# Binder mutations at the surface of a glutaredoxin domain-containing protein

The target was a glutaredoxin domain-containing protein from Bacillota.

Target sequence: MQTRIADRKKFFKRKELHMKVVMYGTKACPDCVEAEEILKEKGIQYLYMEFSDNIGYLKRFLTLRDTNPIFDEVKENHWVGVPCFQFQDGSLSLDIDEVVKRAEEEA

Starting minibinder: DEYDFSDPNFRKQLKDILISLLKDFGKSSEEAVKYLEEKIKKTENEQLKDFLEVLKRIFGEMYKSEEFRREFIGKLLKKFFGINQ

Backbone model:
Amino acid sequence: MQTRIADRKKFFKRKELHMKVVMYGTKACPDCVEAEEILKEKGIQYLYMEFSDNIGYLKRFLTLRDTNPIFDEVKENHWVGVPCFQFQDGSLSLDIDEVVKRAEEEA
Amino acid sequence: DEYDFSDPNFRKQLKDILISLLKDFGKSSEEAVKYLEEKIKKTENEQLKDFLEVLKRIFGEMYKSEEFRREFIGKLLKKFFGINQ
Repeated sequence: MQTRIADRKKFFKRKELHMKVVMYGTKACPDCVEAEEILKEKGIQYLYMEFSDNIGYLKRFLTLRDTNPIFDEVKENHWVGVPCFQFQDGSLSLDIDEVVKRAEEEA
Repeated sequence: DEYDFSDPNFRKQLKDILISLLKDFGKSSEEAVKYLEEKIKKTENEQLKDFLEVLKRIFGEMYKSEEFRREFIGKLLKKFFGINQ
């Protein structure tokens, strides 16, 4: 029983290498919590750059936020801009539905 | 990775600043930012300055609520210093 559980963890870890979307956010943000649940439900492999795990992740996010025009409306409305998703080609999205759509098209 | 938490100068100063923000200077975004600005001005530790500039950004520009600030600092203290509230 326990050996099978360990094998399942190893197997899921390998699956993450096939579809890499990076999610920037924090568990203190309800929208980020919801987005992570959707990624898990849809089986989308992701790397979570959660800001309180490593302040360097926040620093990287701020660089993206400072240099990408998709954040212009975010800044105008005094929003944070999380969750933020980065695809392997480097392009960004603030829309979980777009992430799901892309993952389904690539599957 | 970017920050050397084995450096005792960096580690001690950051810990003290985070605790002070929880206890004394974190009631408002303006108060937290002012405190961080003061510490940034006084330190010669480049890692600490960089870390505090990032905290100033999130607390002053992105998340201004005391609830977020306390929760975020609490997570940092637990993650990097083993301190629980």

All structures and binding outcomes here were computed, and none was measured in an experiment.

## Helix 3 and its neighbours

The first variant, Tyr3Leu+Arg57Glu, was compared with the starting binder as the reference. Binder Tyr3 had rested on target Ile55, while binder Arg57 had touched target Leu62 and paired with target Asp66, close to target Arg65. The likely effect was much weaker predicted binding. No reliable pose emerged, possibly because Glu57 faced a like-charged aspartate, though losing the tyrosine ring may also have mattered.

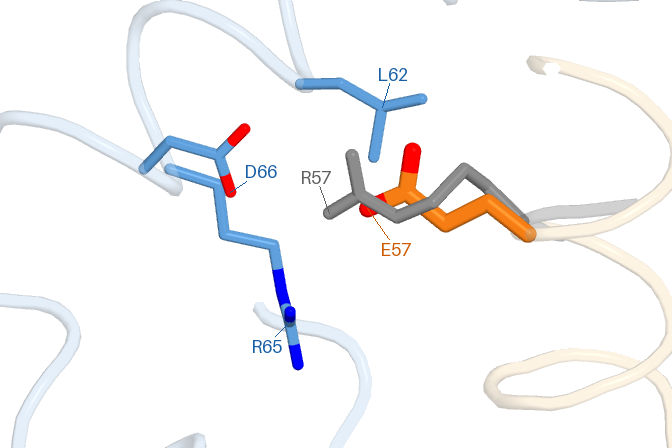
Arg57Glu overlaid on the reference pose, with the old side chain gray, the new one orange, and target Leu62, Arg65 and Asp66 blue. Here and below, any dashes link polar atoms that lie close in one sampled model; the text goes by what most predictions agree on, which may be fewer bonds.

Phe51Asp+Arg57Lys changed the same arginine and the binder's Phe51, which had lain against target Ile55. In silico, affinity fell sharply. Lys57 kept target Leu62 and Asp66, and Asp51 paired with target Lys59, but the binder shifted, trading several hydrophobic contacts for others at target Arg65 and His78. A carboxylate was probably poor cover for the target's nonpolar Ile55.

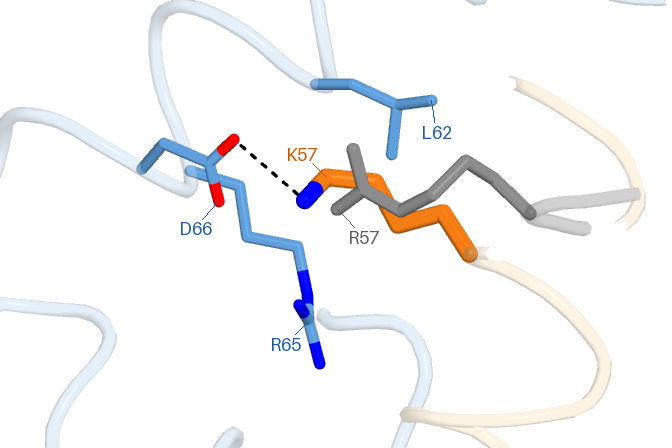
Arg57Lys beside target Leu62, Arg65 and Asp66.

Arg57Tyr+Phe72Ile replaced the partner of target Asp66 and a helix 4 ring that had covered target Phe51, Ser52 and Ile55. The pair seemed to leave predicted affinity far lower. The binder could not be placed with confidence, perhaps from losing the charge, the broad ring or both.

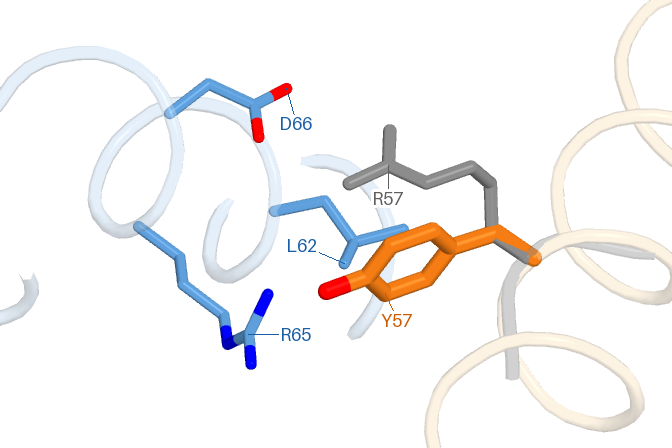
Arg57Tyr overlaid on the reference pose near target Leu62, Arg65 and Asp66.

Asp50Glu+Leu76Lys altered a salt bridge to target Lys59 and a contact with target Ser52. In summary, it was a large predicted setback. With no dependable pose to inspect, I suspected the new charge at binder position 76 more than the longer acid.

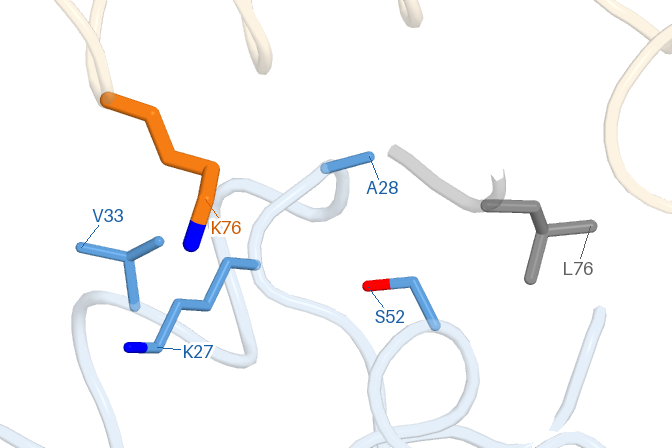
Leu76Lys overlaid on the reference pose near target Lys27, Ala28, Val33 and Ser52.

## Around target Phe51 to Leu58

Tyr3Phe+Lys79Arg changed residues that had touched target Ile55 and Asp53, respectively. Modelled binding came out neither stronger nor weaker. Both contacts survived, as suited such similar side chains, although binder Asp50 lost its salt bridge to target Lys59.

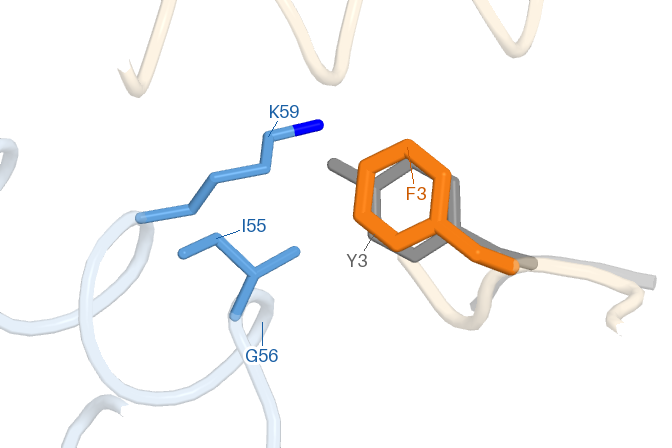
Tyr3Phe beside target Ile55, Gly56 and Lys59.

Phe72Ile+Leu76Gln changed two hydrophobic residues that had met at target Ser52. In silico, this lowered affinity greatly. No convincing complex formed, suggesting that a smaller branched side chain and a polar amide together could not cover that surface.

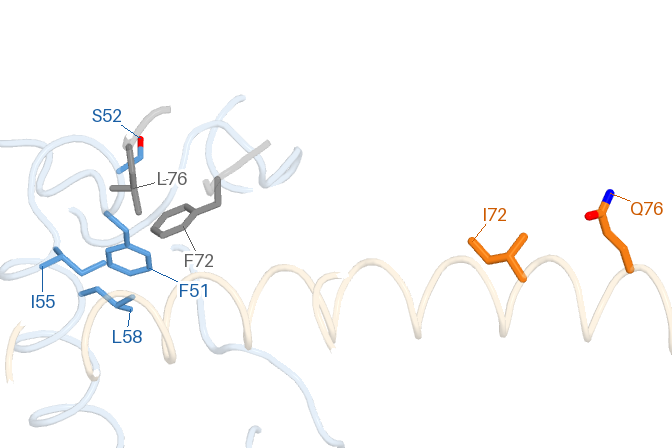
Phe72Ile+Leu76Gln overlaid on the reference pose near target Phe51, Ser52, Ile55 and Leu58.

Asp50Glu+Ile58Phe lengthened the partner of target Lys59 and enlarged a residue that had touched only target Leu58. Predicted affinity appeared far higher, and this became the reference. Glu50 kept the salt bridge, while Phe58 reached target Phe51, Leu58 and Val80. Among other adjustments, binder Tyr63 gained a backbone hydrogen bond with target His78, and binder Phe68 reached target Thr26. The new ring plausibly filled a hydrophobic hollow better, although neither mutation was tested alone.

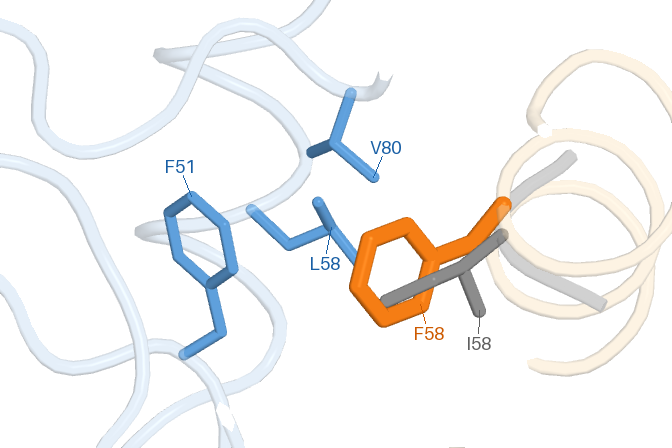
Ile58Phe among target Phe51, Leu58 and Val80.

## The rim and loops

Glu2Asn+Lys75Asn replaced an acid paired with target Lys59 and a lysine lying across target Lys27, Ala28 and Ser52. The computed verdict was an improvement, and both mutations were carried forward. Asn2 had no lasting contact and Asn75 touched only target Lys27, so added packing was not the explanation. Removing a positive charge beside that target lysine may have helped.

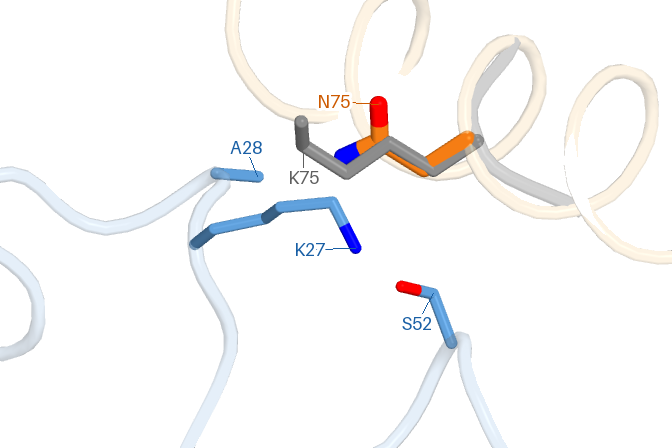
Lys75Asn beside target Lys27, Ala28 and Ser52.

Phe25Arg+Lys64Leu changed two loop residues, the first without a stable target contact and the second just grazing target Val80. The predicted effect was stronger binding, making this the reference. Neither new side chain engaged the target any further. Binder Glu61 gained a backbone hydrogen bond to target His78, while binder Phe58 and Met62 lost touch with target Phe51 and Trp79, respectively. These contacts did not clearly explain the gain.

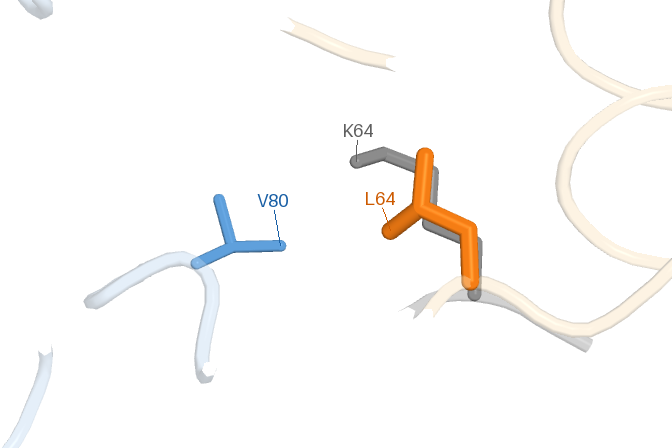
Lys64Leu near target Val80.

## The side chains around target Ile55

Tyr3Asn+Phe72Asn replaced two rings bordering target Ile55, the second of which had also touched target Thr26, Phe51 and Ser52. In silico, affinity dropped steeply. Asn3 made no persistent contact, and Asn72 offered only a hydrogen bond to target Thr26. That bond apparently could not repay the lost nonpolar burial.

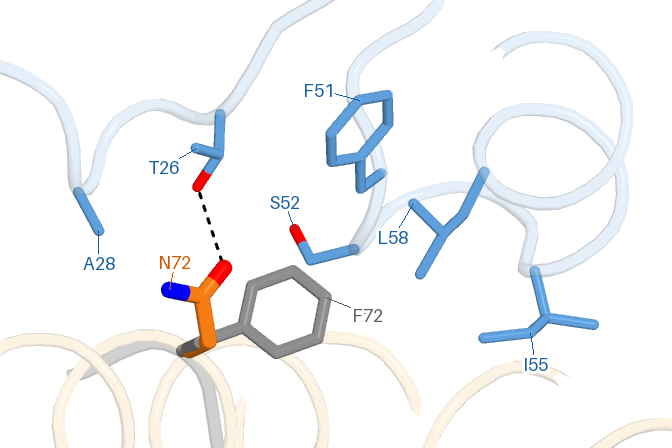
Phe72Asn among target Thr26, Ala28, Phe51, Ser52, Ile55 and Leu58.

Glu50Tyr+Val54Trp put aromatics in place of the acid facing target Lys59 and a valine nestled against target Ile55, Leu58 and Lys59. This seemed to leave modelled affinity much lower. Tyr50 lay along target Lys59 and hydrogen-bonded to it, Trp54 exchanged target Leu58 for Leu62, and binder Phe72 lost target Ile55. Crowding by the indole, the missing salt bridge or both could have been responsible.

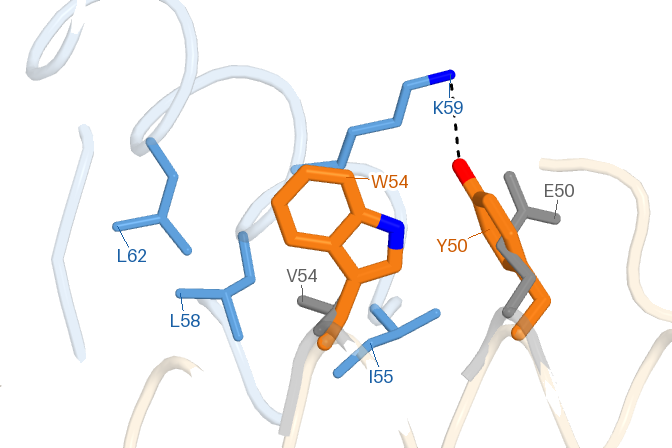
Glu50Tyr+Val54Trp beside target Ile55, Leu58, Lys59 and Leu62.

## Along helix 4

Asn75Met+Leu76Pro changed neighbours that had touched target Lys27 and Ser52, respectively. Overall, the prediction was a major setback. The pose moved, leaving Met75 without a steady partner and Pro76 only brushing target Leu47, and other contacts with target Asp53, Ile55 and His78 were lost. Proline lacks the backbone NH needed for helical hydrogen bonding, so it may have distorted helix 4.

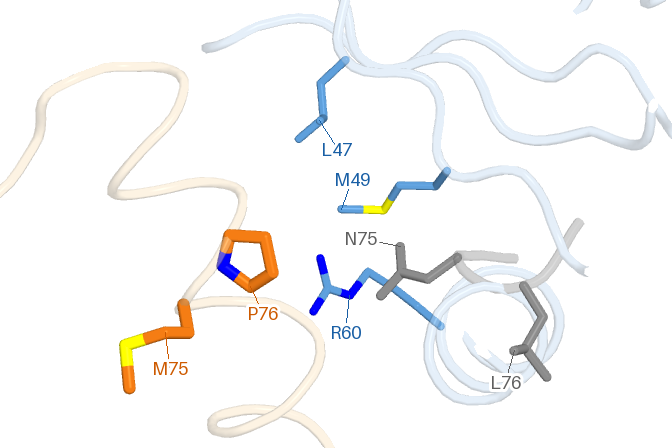
Asn75Met+Leu76Pro near target Leu47, Met49 and Arg60, with the reference binder overlaid on the variant's pose.

Phe68Arg+Leu76Glu replaced a ring covering target Thr26, Ala28 and Cys29 and the leucine on target Ser52. The expected effect was far weaker binding. No trustworthy pose was found, probably because burying charged groups costs them favorable interactions with water.

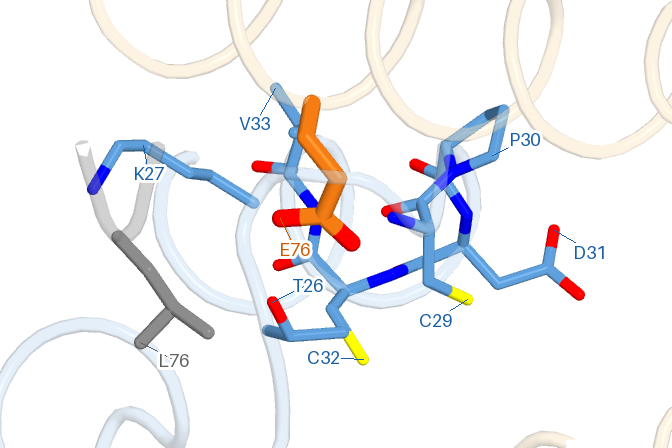
Leu76Glu overlaid on the reference pose near target Thr26, Lys27 and Cys29 through Val33.

## Helices 3 and 4 and the loop between them

Glu50Asp+Val54Leu shortened the acid paired with target Lys59 and enlarged the valine on target Ile55, Leu58 and Lys59. In silico, affinity was essentially unaltered, and the reference stayed. Asp50 retained the salt bridge, and Leu54 kept target Ile55 and Lys59 but not Leu58. Either acid seemed workable, as did a modestly larger aliphatic neighbour.

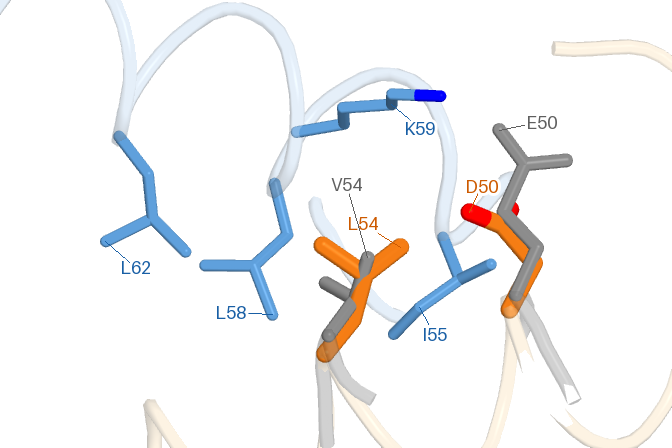
Glu50Asp+Val54Leu beside target Ile55, Leu58, Lys59 and Leu62.

Tyr63Leu+Phe72Ser changed the loop residue held against target His78 and the ring spanning target Thr26, Phe51, Ser52 and Ile55. Predicted affinity appeared lower. Leu63 preserved both the packing and the backbone hydrogen bond, whereas Ser72 merely skimmed target Ala28. Binder Glu61 and Phe80 also lost their contacts with target His78 and Asp53, respectively. The small serine looked the likelier cause.

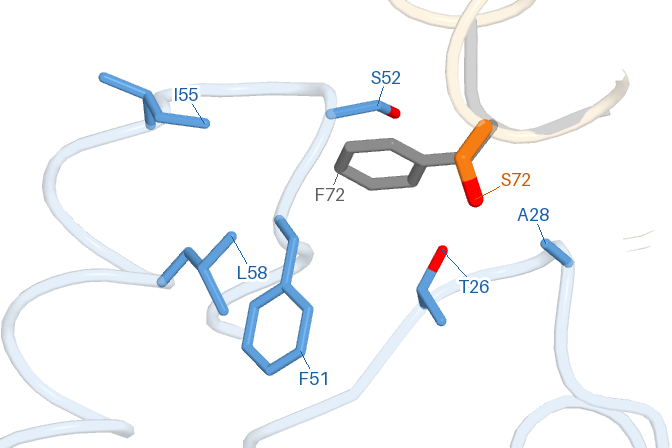
Phe72Ser among target Thr26, Ala28, Phe51, Ser52, Ile55 and Leu58.

Tyr3Phe+Asn75Met changed residues resting on target Ile55 and Lys27, respectively. In sum, it was a neutral change in the predictions and was not kept. Phe3 stayed on target Ile55, again suggesting that the hydroxyl was dispensable. Met75 spread over target Lys27, Ala28 and Ser52 without evident benefit.

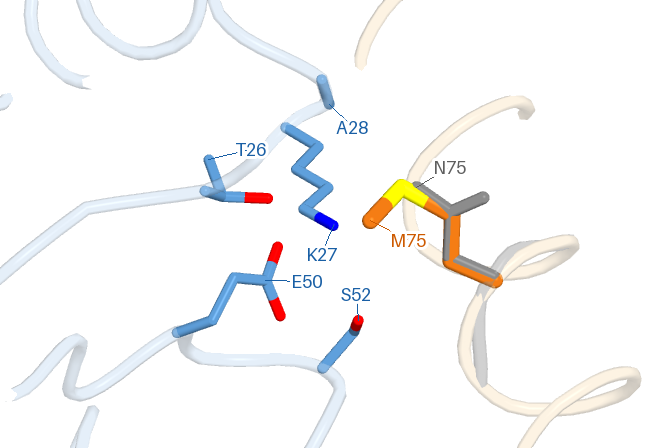
Asn75Met near target Thr26, Lys27, Ala28, Glu50 and Ser52.

Tyr63Ile+Glu71Lys replaced the ring on target His78 and reversed a charge beside target Ala28. Binding was predicted to get neither stronger nor weaker, so the reference stood. Both residues kept their contacts. This fitted a backbone hydrogen bond that needed no aromatic side chain, and an alanine contact indifferent to charge.

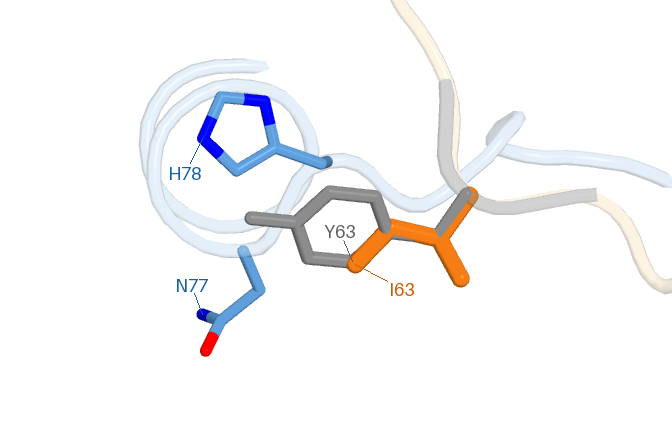
Tyr63Ile beside target Asn77 and His78.

## The whole interface

The best design carried Glu2Asn+Phe25Arg+Asp50Glu+Ile58Phe+Lys64Leu+Lys75Asn. Its interface was modelled with confidence, and its predicted binding was far better than that of the start.

Final sequence: DNYDFSDPNFRKQLKDILISLLKDRGKSSEEAVKYLEEKIKKTENEQLKEFLEVLKRFFGEMYLSEEFRREFIGNLLKKFFGINQ

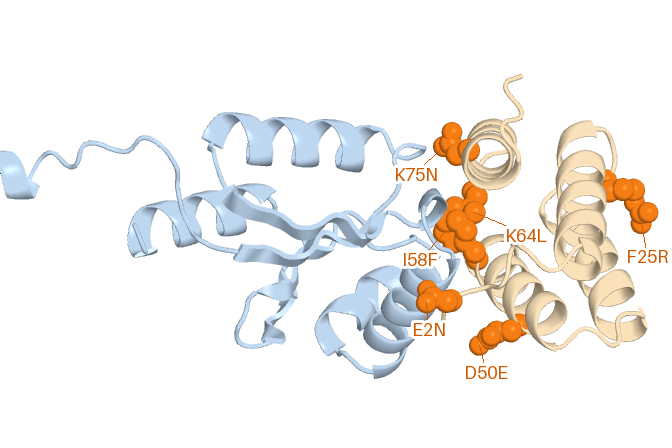
The final complex, with the target pale blue, the binder pale orange and the side chains that differ from the start as orange spheres.

The predictions favored a hydrophobic centre, although mutations always came in pairs, so preferences at single positions remained inferences. Binder rings at positions 3, 51 and 72 and a modest aliphatic residue at 54 surrounded target Ile55. Binder Phe58 covered target Leu58 and Val80, binder Phe68 lay over target Thr26, Ala28 and Cys29, and binder Leu76 sat on target Ser52.

Around that centre, the favored binders had an acid at position 50 for target Lys59, arginine at 57 for target Leu62 and Asp66, and a backbone at 61 and 63 placed to hydrogen-bond with target His78. Binder positions 63, 71, 75 and 79 allowed some variety. The predictions argued against polar or charged replacements at binder positions 51, 68, 72 and 76, smaller side chains at 72, tryptophan at 54, loss of Arg57 and proline within helix 4.